# Fitting an antibody Fv to Csm2

A tyrosine on a helix, with charged and hydrophobic residues nearby, marks this site on Csm2, a subunit of bacterial CRISPR Cms complexes. The binder is an antibody Fv, numbered sequentially along each chain. All structures and binding effects here are a computer model's estimates, not measurements.

Target: MTGNALSLNKQANELGQYFAQGGERDRLSSSQIRNVLDKLQRMKSFDLTKLQLLRPLLAYAAGRHGGKVKELQKISDQAIQMVQNDQHFVNFKNFFEAIVAYHRYHGGK

Starting design: VH: QVQLQQSGAELMKPGASVKISCKATGYDYILLYIAWVKQRPGHGLEWIGEIFIGLGDTNYNEKFKGKATFTADTSSNTAYMQLSSLTSEDSAVYYCARLITPSSPMDYWGQGTTLTVSS VL: DIQMTQTTSSLSASLGDRVTISCRASQDISNYLNWYQQKPDGTVKLLIYYASNLHSGVPSRFSGSGSGTDYSLTISNLEQEDIATYFCQQGYSDSATFGGGTKLEIK

Each trial is compared with the working design, the best one so far.

## Trial 1: heavy-chain L31F

In CDR-H1, L31 rests against target I75 and F95, and its backbone hydrogen-bonds to target Q11. Does L31F weaken or strengthen the grip?

Result: It weakens the predicted grip. F31 keeps the bond and touches target M1, Q11, A79 and F95, but leaves I75. The ring may fit this hydrophobic patch less well than leucine.

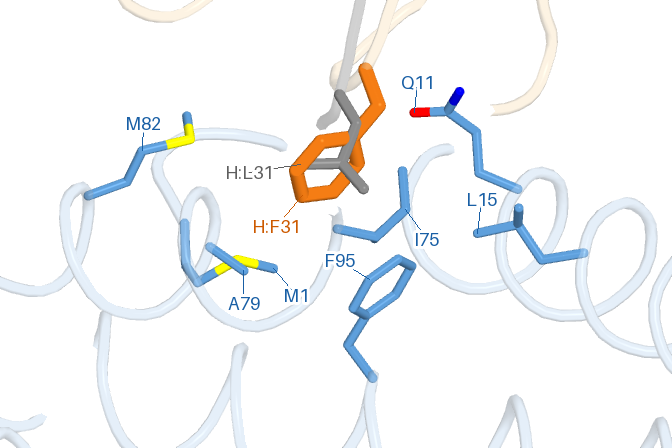
Heavy-chain L31F near target M1, Q11, I75 and F95, with the old side chain gray, the new one orange and target residues blue. In every panel, a dashed line is a polar contact in that particular model; some don't hold up in repeat predictions, and the text doesn't count them.

## Trial 2: heavy-chain P105L

P105, in CDR-H3, lies against target Y18. Is P105L positive, negative or null for affinity?

Result: Positive, the model predicts, and the mutation joins the working design. Y18 remains the only partner. Leucine may cover its ring better, or losing proline may let the loop settle.

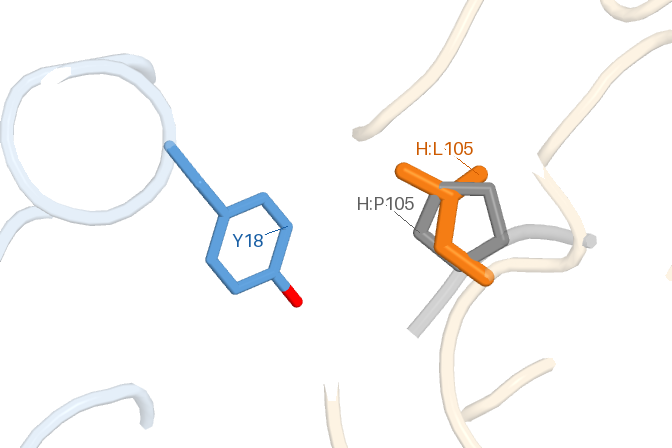
Heavy-chain P105L beside target Y18.

## Trial 3: heavy-chain Y33W + light-chain Y50W

Heavy-chain Y33 (CDR-H1) contacts target I75 and Q78, hydrogen-bonding to the latter. Light-chain Y50 (CDR-L2) grazes target K68. What do two tryptophans do to affinity?

Result: They lower predicted affinity. W33 keeps its contacts and W50 meets target Y18 and K68, but heavy-chain I30 and L31 lose some hydrophobic contacts. The added bulk may shift the binder, though neither mutation can be singled out.

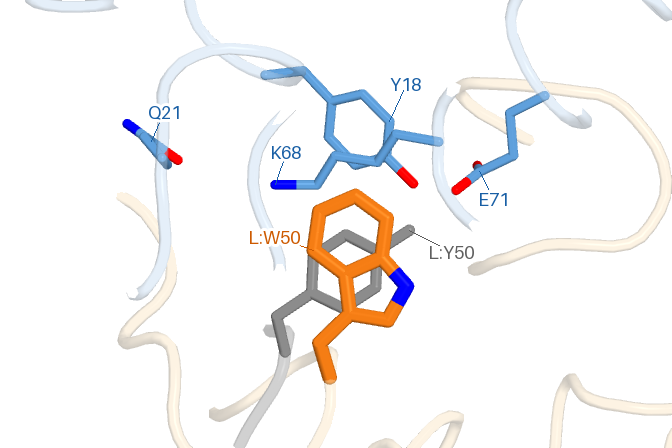
Light-chain Y50W with target Y18, Q21, K68 and E71.

## Trial 4: light-chain Y32R

In CDR-L1, Y32 touches target G67 and E71 and hydrogen-bonds to the backbone of target K68. How does Y32R alter recognition?

Result: Predicted recognition improves, and R32 is carried forward. It forms a salt bridge with target D26, while light-chain Y49 gains a hydrogen bond to target Q21. A long, positive side chain probably suits the nearby acidic groups.

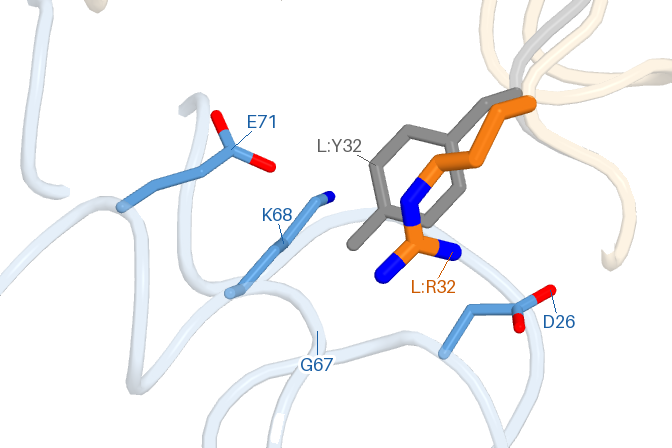
Light-chain Y32R with target D26, G67, K68 and E71.

## Trial 5: heavy-chain D28Q + F52Y

The backbone of D28 (CDR-H1) hydrogen-bonds to target S7, and F52 (CDR-H2) sits against target Q78 and M82. Is it true that this pair would favor binding?

Result: False; predicted binding is far worse. Q28 keeps its bond, but Y52 leaves M82, and heavy-chain D57 loses its hydrogen bond to Q78. The new hydroxyl may disturb this patch, although the lost negative charge could also matter.

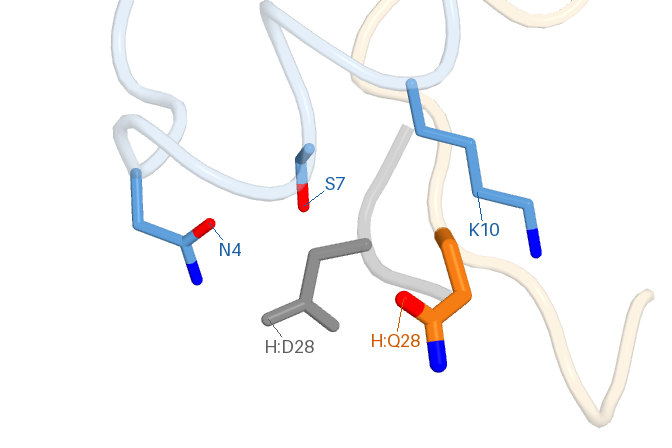
Heavy-chain D28Q with target N4, S7 and K10.

## Trial 6: heavy-chain I100V

I100, in CDR-H3, leans on target Y18. Does trimming it to valine loosen or tighten the hold?

Result: The modelled hold loosens. V100 still reaches Y18, but light-chain contacts rearrange, with Y49 losing target Y18 and Q21. The smaller side chain may fill the space less well.

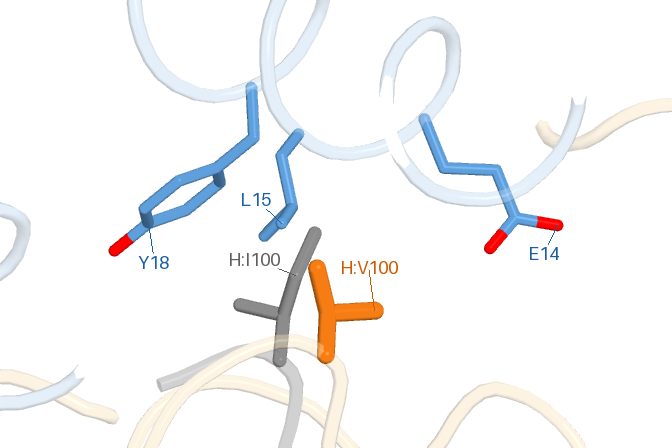
Heavy-chain I100V with target E14, L15 and Y18.

## Trial 7: heavy-chain T101Q

T101, in CDR-H3, nestles among target Y18, E71 and I75 and hydrogen-bonds to E71. How would you rate T101Q for affinity?

Result: Strongly negative, by prediction. Q101 only brushes target L15 and I75, and the E71 bond is gone. Glutamine is probably too long for this spot.

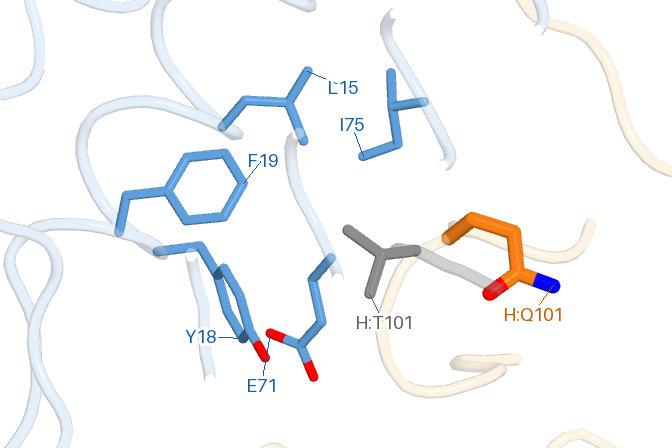
Heavy-chain T101Q with target L15, Y18, E71 and I75.

## Trial 8: heavy-chain Y29L

Y29, in CDR-H1, makes only glancing contact with target Q11. What does Y29L do to affinity?

Result: It lowers computed affinity, even though L29 sits more firmly on Q11. The contacts offer no clear explanation, though in several other variants Y29 hydrogen-bonds to target E14, which leucine's side chain cannot do.

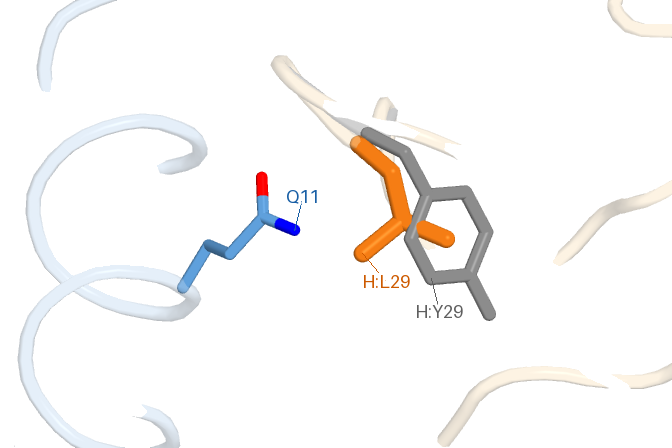
Heavy-chain Y29L beside target Q11.

## Trial 9: light-chain Y49R

The framework residue Y49 touches target Y18 and hydrogen-bonds to target Q21. How does Y49R affect recognition?

Result: Predicted recognition is essentially unchanged, and Y49 stays. R49 merely skims target Q17 and Q21. Gains elsewhere, including a salt bridge from light-chain R32 to target E71, may offset the loss.

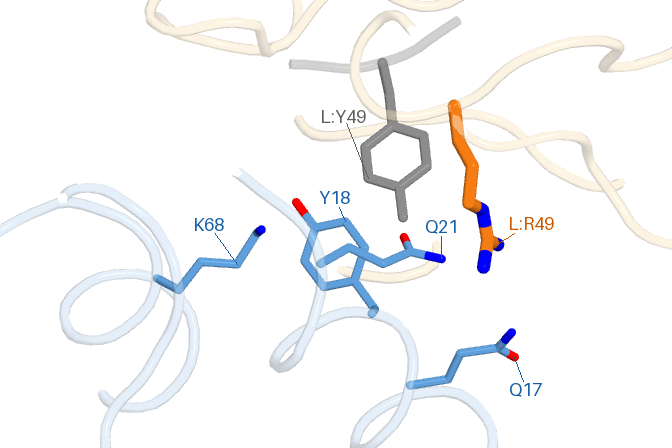
Light-chain Y49R with target Q17, Y18, Q21 and K68.

## Trial 10: heavy-chain G54L

G54, in CDR-H2, hardly reaches target M82. True or false: would G54L favor binding?

Result: False; it is expected to disfavor binding. L54 does settle against M82, but heavy-chain Y27 loses its hydrogen bond to target E14. The loop may need glycine's backbone freedom.

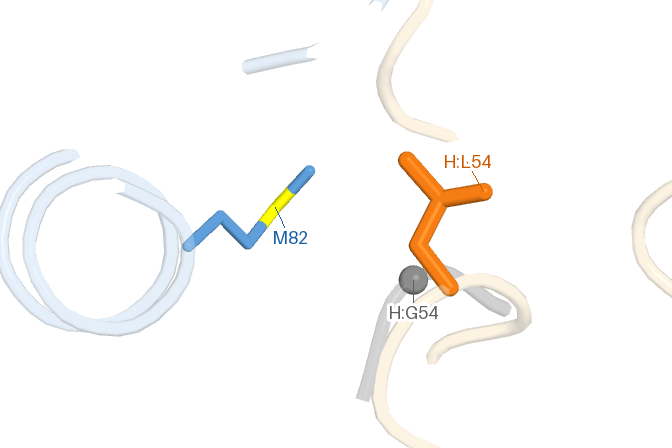
Heavy-chain G54L beside target M82.

## Trial 11: heavy-chain Y33R

Y33 lies against target I75 and Q78 and hydrogen-bonds to Q78. Does arginine here strengthen or weaken the grip?

Result: It greatly weakens the predicted grip. R33 still bonds to Q78 but loses the packing on both residues, and heavy-chain D57 loses its own Q78 bond. A flexible, charged side chain seems a poor substitute for the ring.

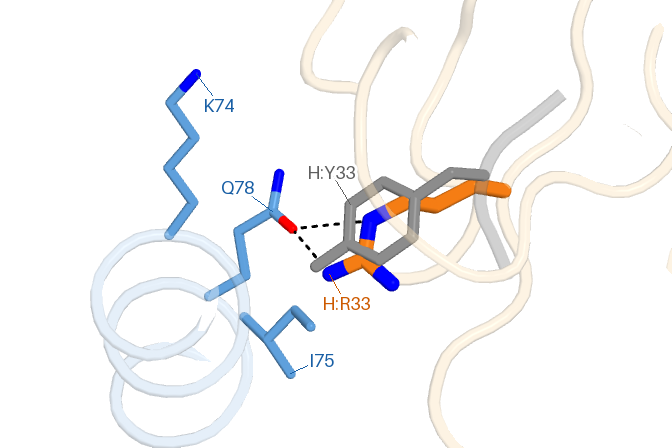
Heavy-chain Y33R with target K74, I75 and Q78.

## Trial 12: heavy-chain S104G

S104, in CDR-H3, lightly brushes target Y18 and E71. Is S104G positive, negative or null for affinity?

Result: Null, according to the model, so serine stays. G104 has no lasting target contact, and gains by its loop neighbors accompany the loss of the salt bridge between light-chain D94 and target K74. The serine side chain probably contributes little.

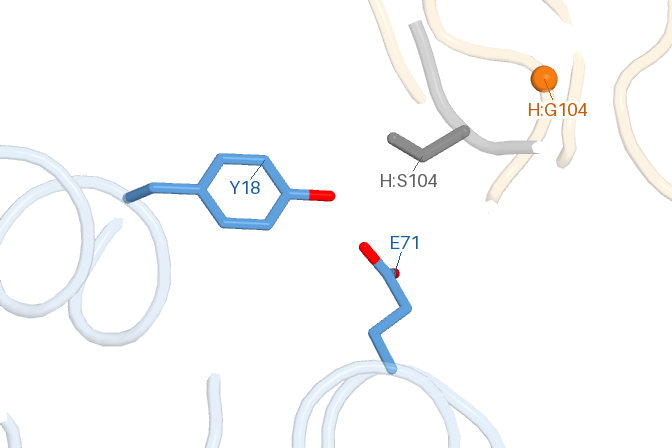
Heavy-chain S104G with target Y18 and E71.

## Trial 13: heavy-chain Y33F

Y33 touches target I75 and both touches and hydrogen-bonds to target Q78. What does removing its hydroxyl do to affinity?

Result: It lowers predicted affinity. F33 keeps I75 but loses Q78. Together with the larger drop for arginine, this suggests that both ring and hydroxyl count.

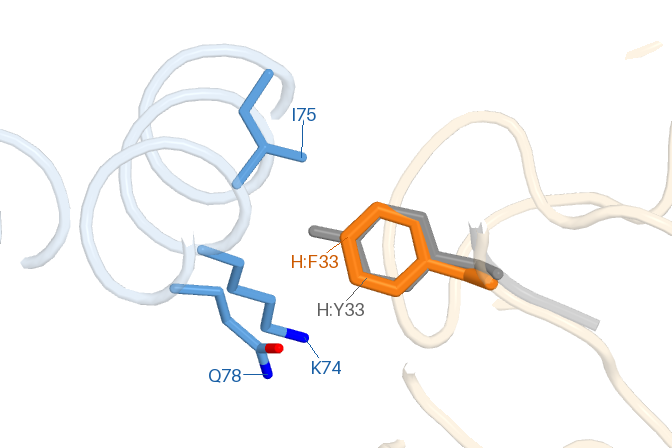
Heavy-chain Y33F with target K74, I75 and Q78.

## Trial 14: heavy-chain Y27H + T101S

Y27 (CDR-H1) contacts target K10 and Q11 and hydrogen-bonds to target E14. T101 touches target Y18, E71 and I75, bonding to E71. How does the pair alter recognition?

Result: Modelled recognition worsens sharply. H27 keeps only K10, while S101 retains Y18 and the E71 bond but loses I75. Both smaller side chains give up contacts, so either or both could be responsible.

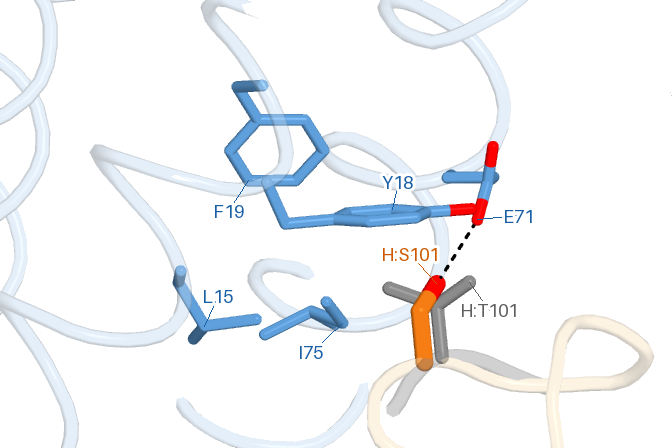
Heavy-chain T101S with target L15, Y18, E71 and I75.

## Trial 15: heavy-chain L105M

L105 rests on target Y18. Is it true that L105M would favor binding?

Result: False; predicted binding is about the same, and leucine stays. M105 also rests on Y18, which suggests that similarly sized hydrophobic side chains serve equally here.

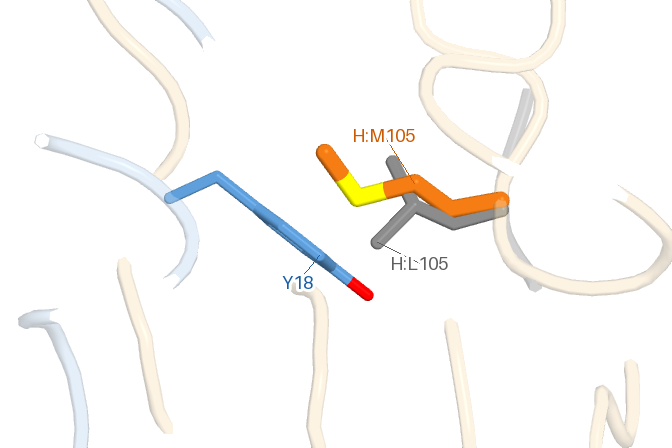
Heavy-chain L105M beside target Y18.

## Trial 16: heavy-chain P102S

P102, in CDR-H3, presses against target K74 and I75. Does P102S weaken or strengthen the hold?

Result: The computed hold is much weaker. S102 leaves I75 and scarcely meets K74. Proline likely supplies both a nonpolar surface and a fixed bend in the loop.

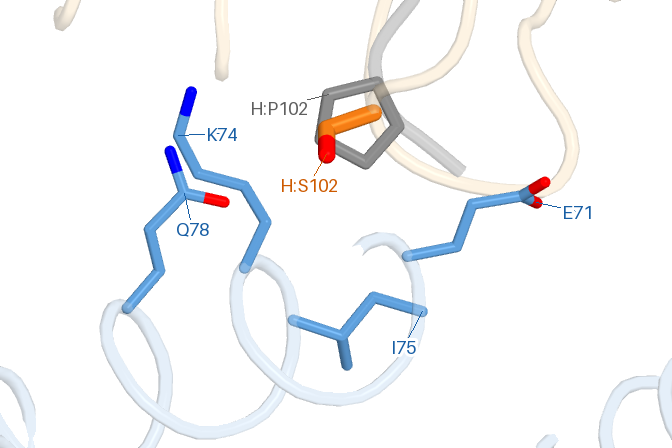
Heavy-chain P102S with target E71, K74, I75 and Q78.

## Trial 17: heavy-chain I30E + L105W

I30 (CDR-H1) touches target M1, S7, L8 and F95, and its backbone bonds to target Q11. L105 lies on target Y18. How would you rate the pair for affinity?

Result: Positive, by prediction, and both mutations are kept. E30 retains M1 and the Q11 bond and gains hydrogen bonds to the backbone of target T2, G3 and N4 and to the T2 side chain. W105 stays on Y18. Heavy-chain D28 gains a salt bridge to target K10, while heavy-chain Y27 loses K10 and target E14.

Glutamate may anchor the target's N-terminal loop, and tryptophan may cover Y18 more fully, but their contributions cannot be separated.

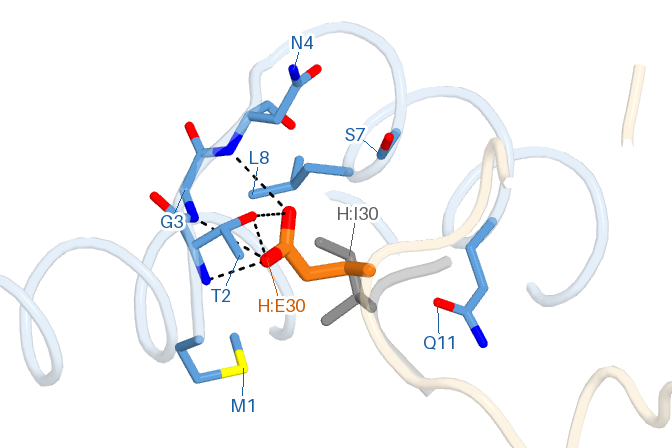
Heavy-chain I30E with target M1, T2, G3, N4 and Q11.

## The final design

The best design carries heavy-chain I30E + P105W and light-chain Y32R. It is predicted to bind far better than the start, with a confidently modelled interface.

Final design: VH: QVQLQQSGAELMKPGASVKISCKATGYDYELLYIAWVKQRPGHGLEWIGEIFIGLGDTNYNEKFKGKATFTADTSSNTAYMQLSSLTSEDSAVYYCARLITPSSWMDYWGQGTTLTVSS VL: DIQMTQTTSSLSASLGDRVTISCRASQDISNRLNWYQQKPDGTVKLLIYYASNLHSGVPSRFSGSGSGTDYSLTISNLEQEDIATYFCQQGYSDSATFGGGTKLEIK

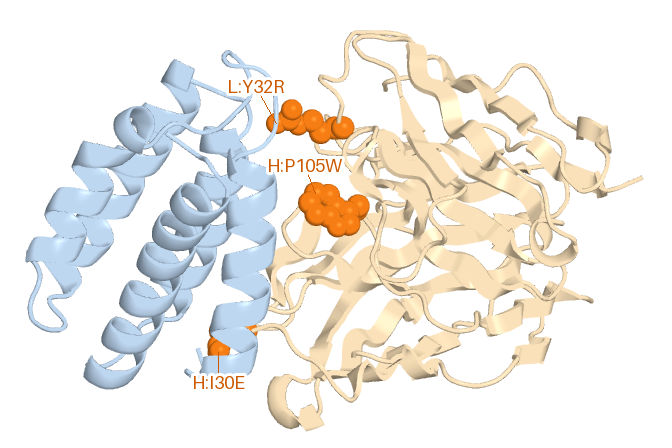
The final complex, with the target pale blue, the binder pale orange and side chains that differ from the start as orange spheres.

## What does Csm2 want from a binder?

The predictions favor hydrophobic contact along the target's helices. Target Y18 suits a sizeable nonpolar side chain at heavy-chain 105, and target I75 and F95 suit leucine at heavy-chain 31. Heavy-chain Y33 offers a ring to target I75 and a hydroxyl to target Q78. In CDR-H3, heavy-chain I100, T101 and P102 are best left in place.

Around this core, they favor matched polar partners: arginine at light-chain 32 for target D26 and E71 and, tested only alongside W105, glutamate at heavy-chain 30 for the target's N-terminal backbone. Heavy-chain Y29 is also worth keeping, whereas heavy-chain 104 and light-chain 49 tolerate the changes tried.

The predictions disfavor extra bulk at heavy-chain 31, 54 and 101, smaller side chains at heavy-chain 100 and 102, and removing either the ring or the hydroxyl at heavy-chain 33. A new contact alone does not ensure better predicted binding.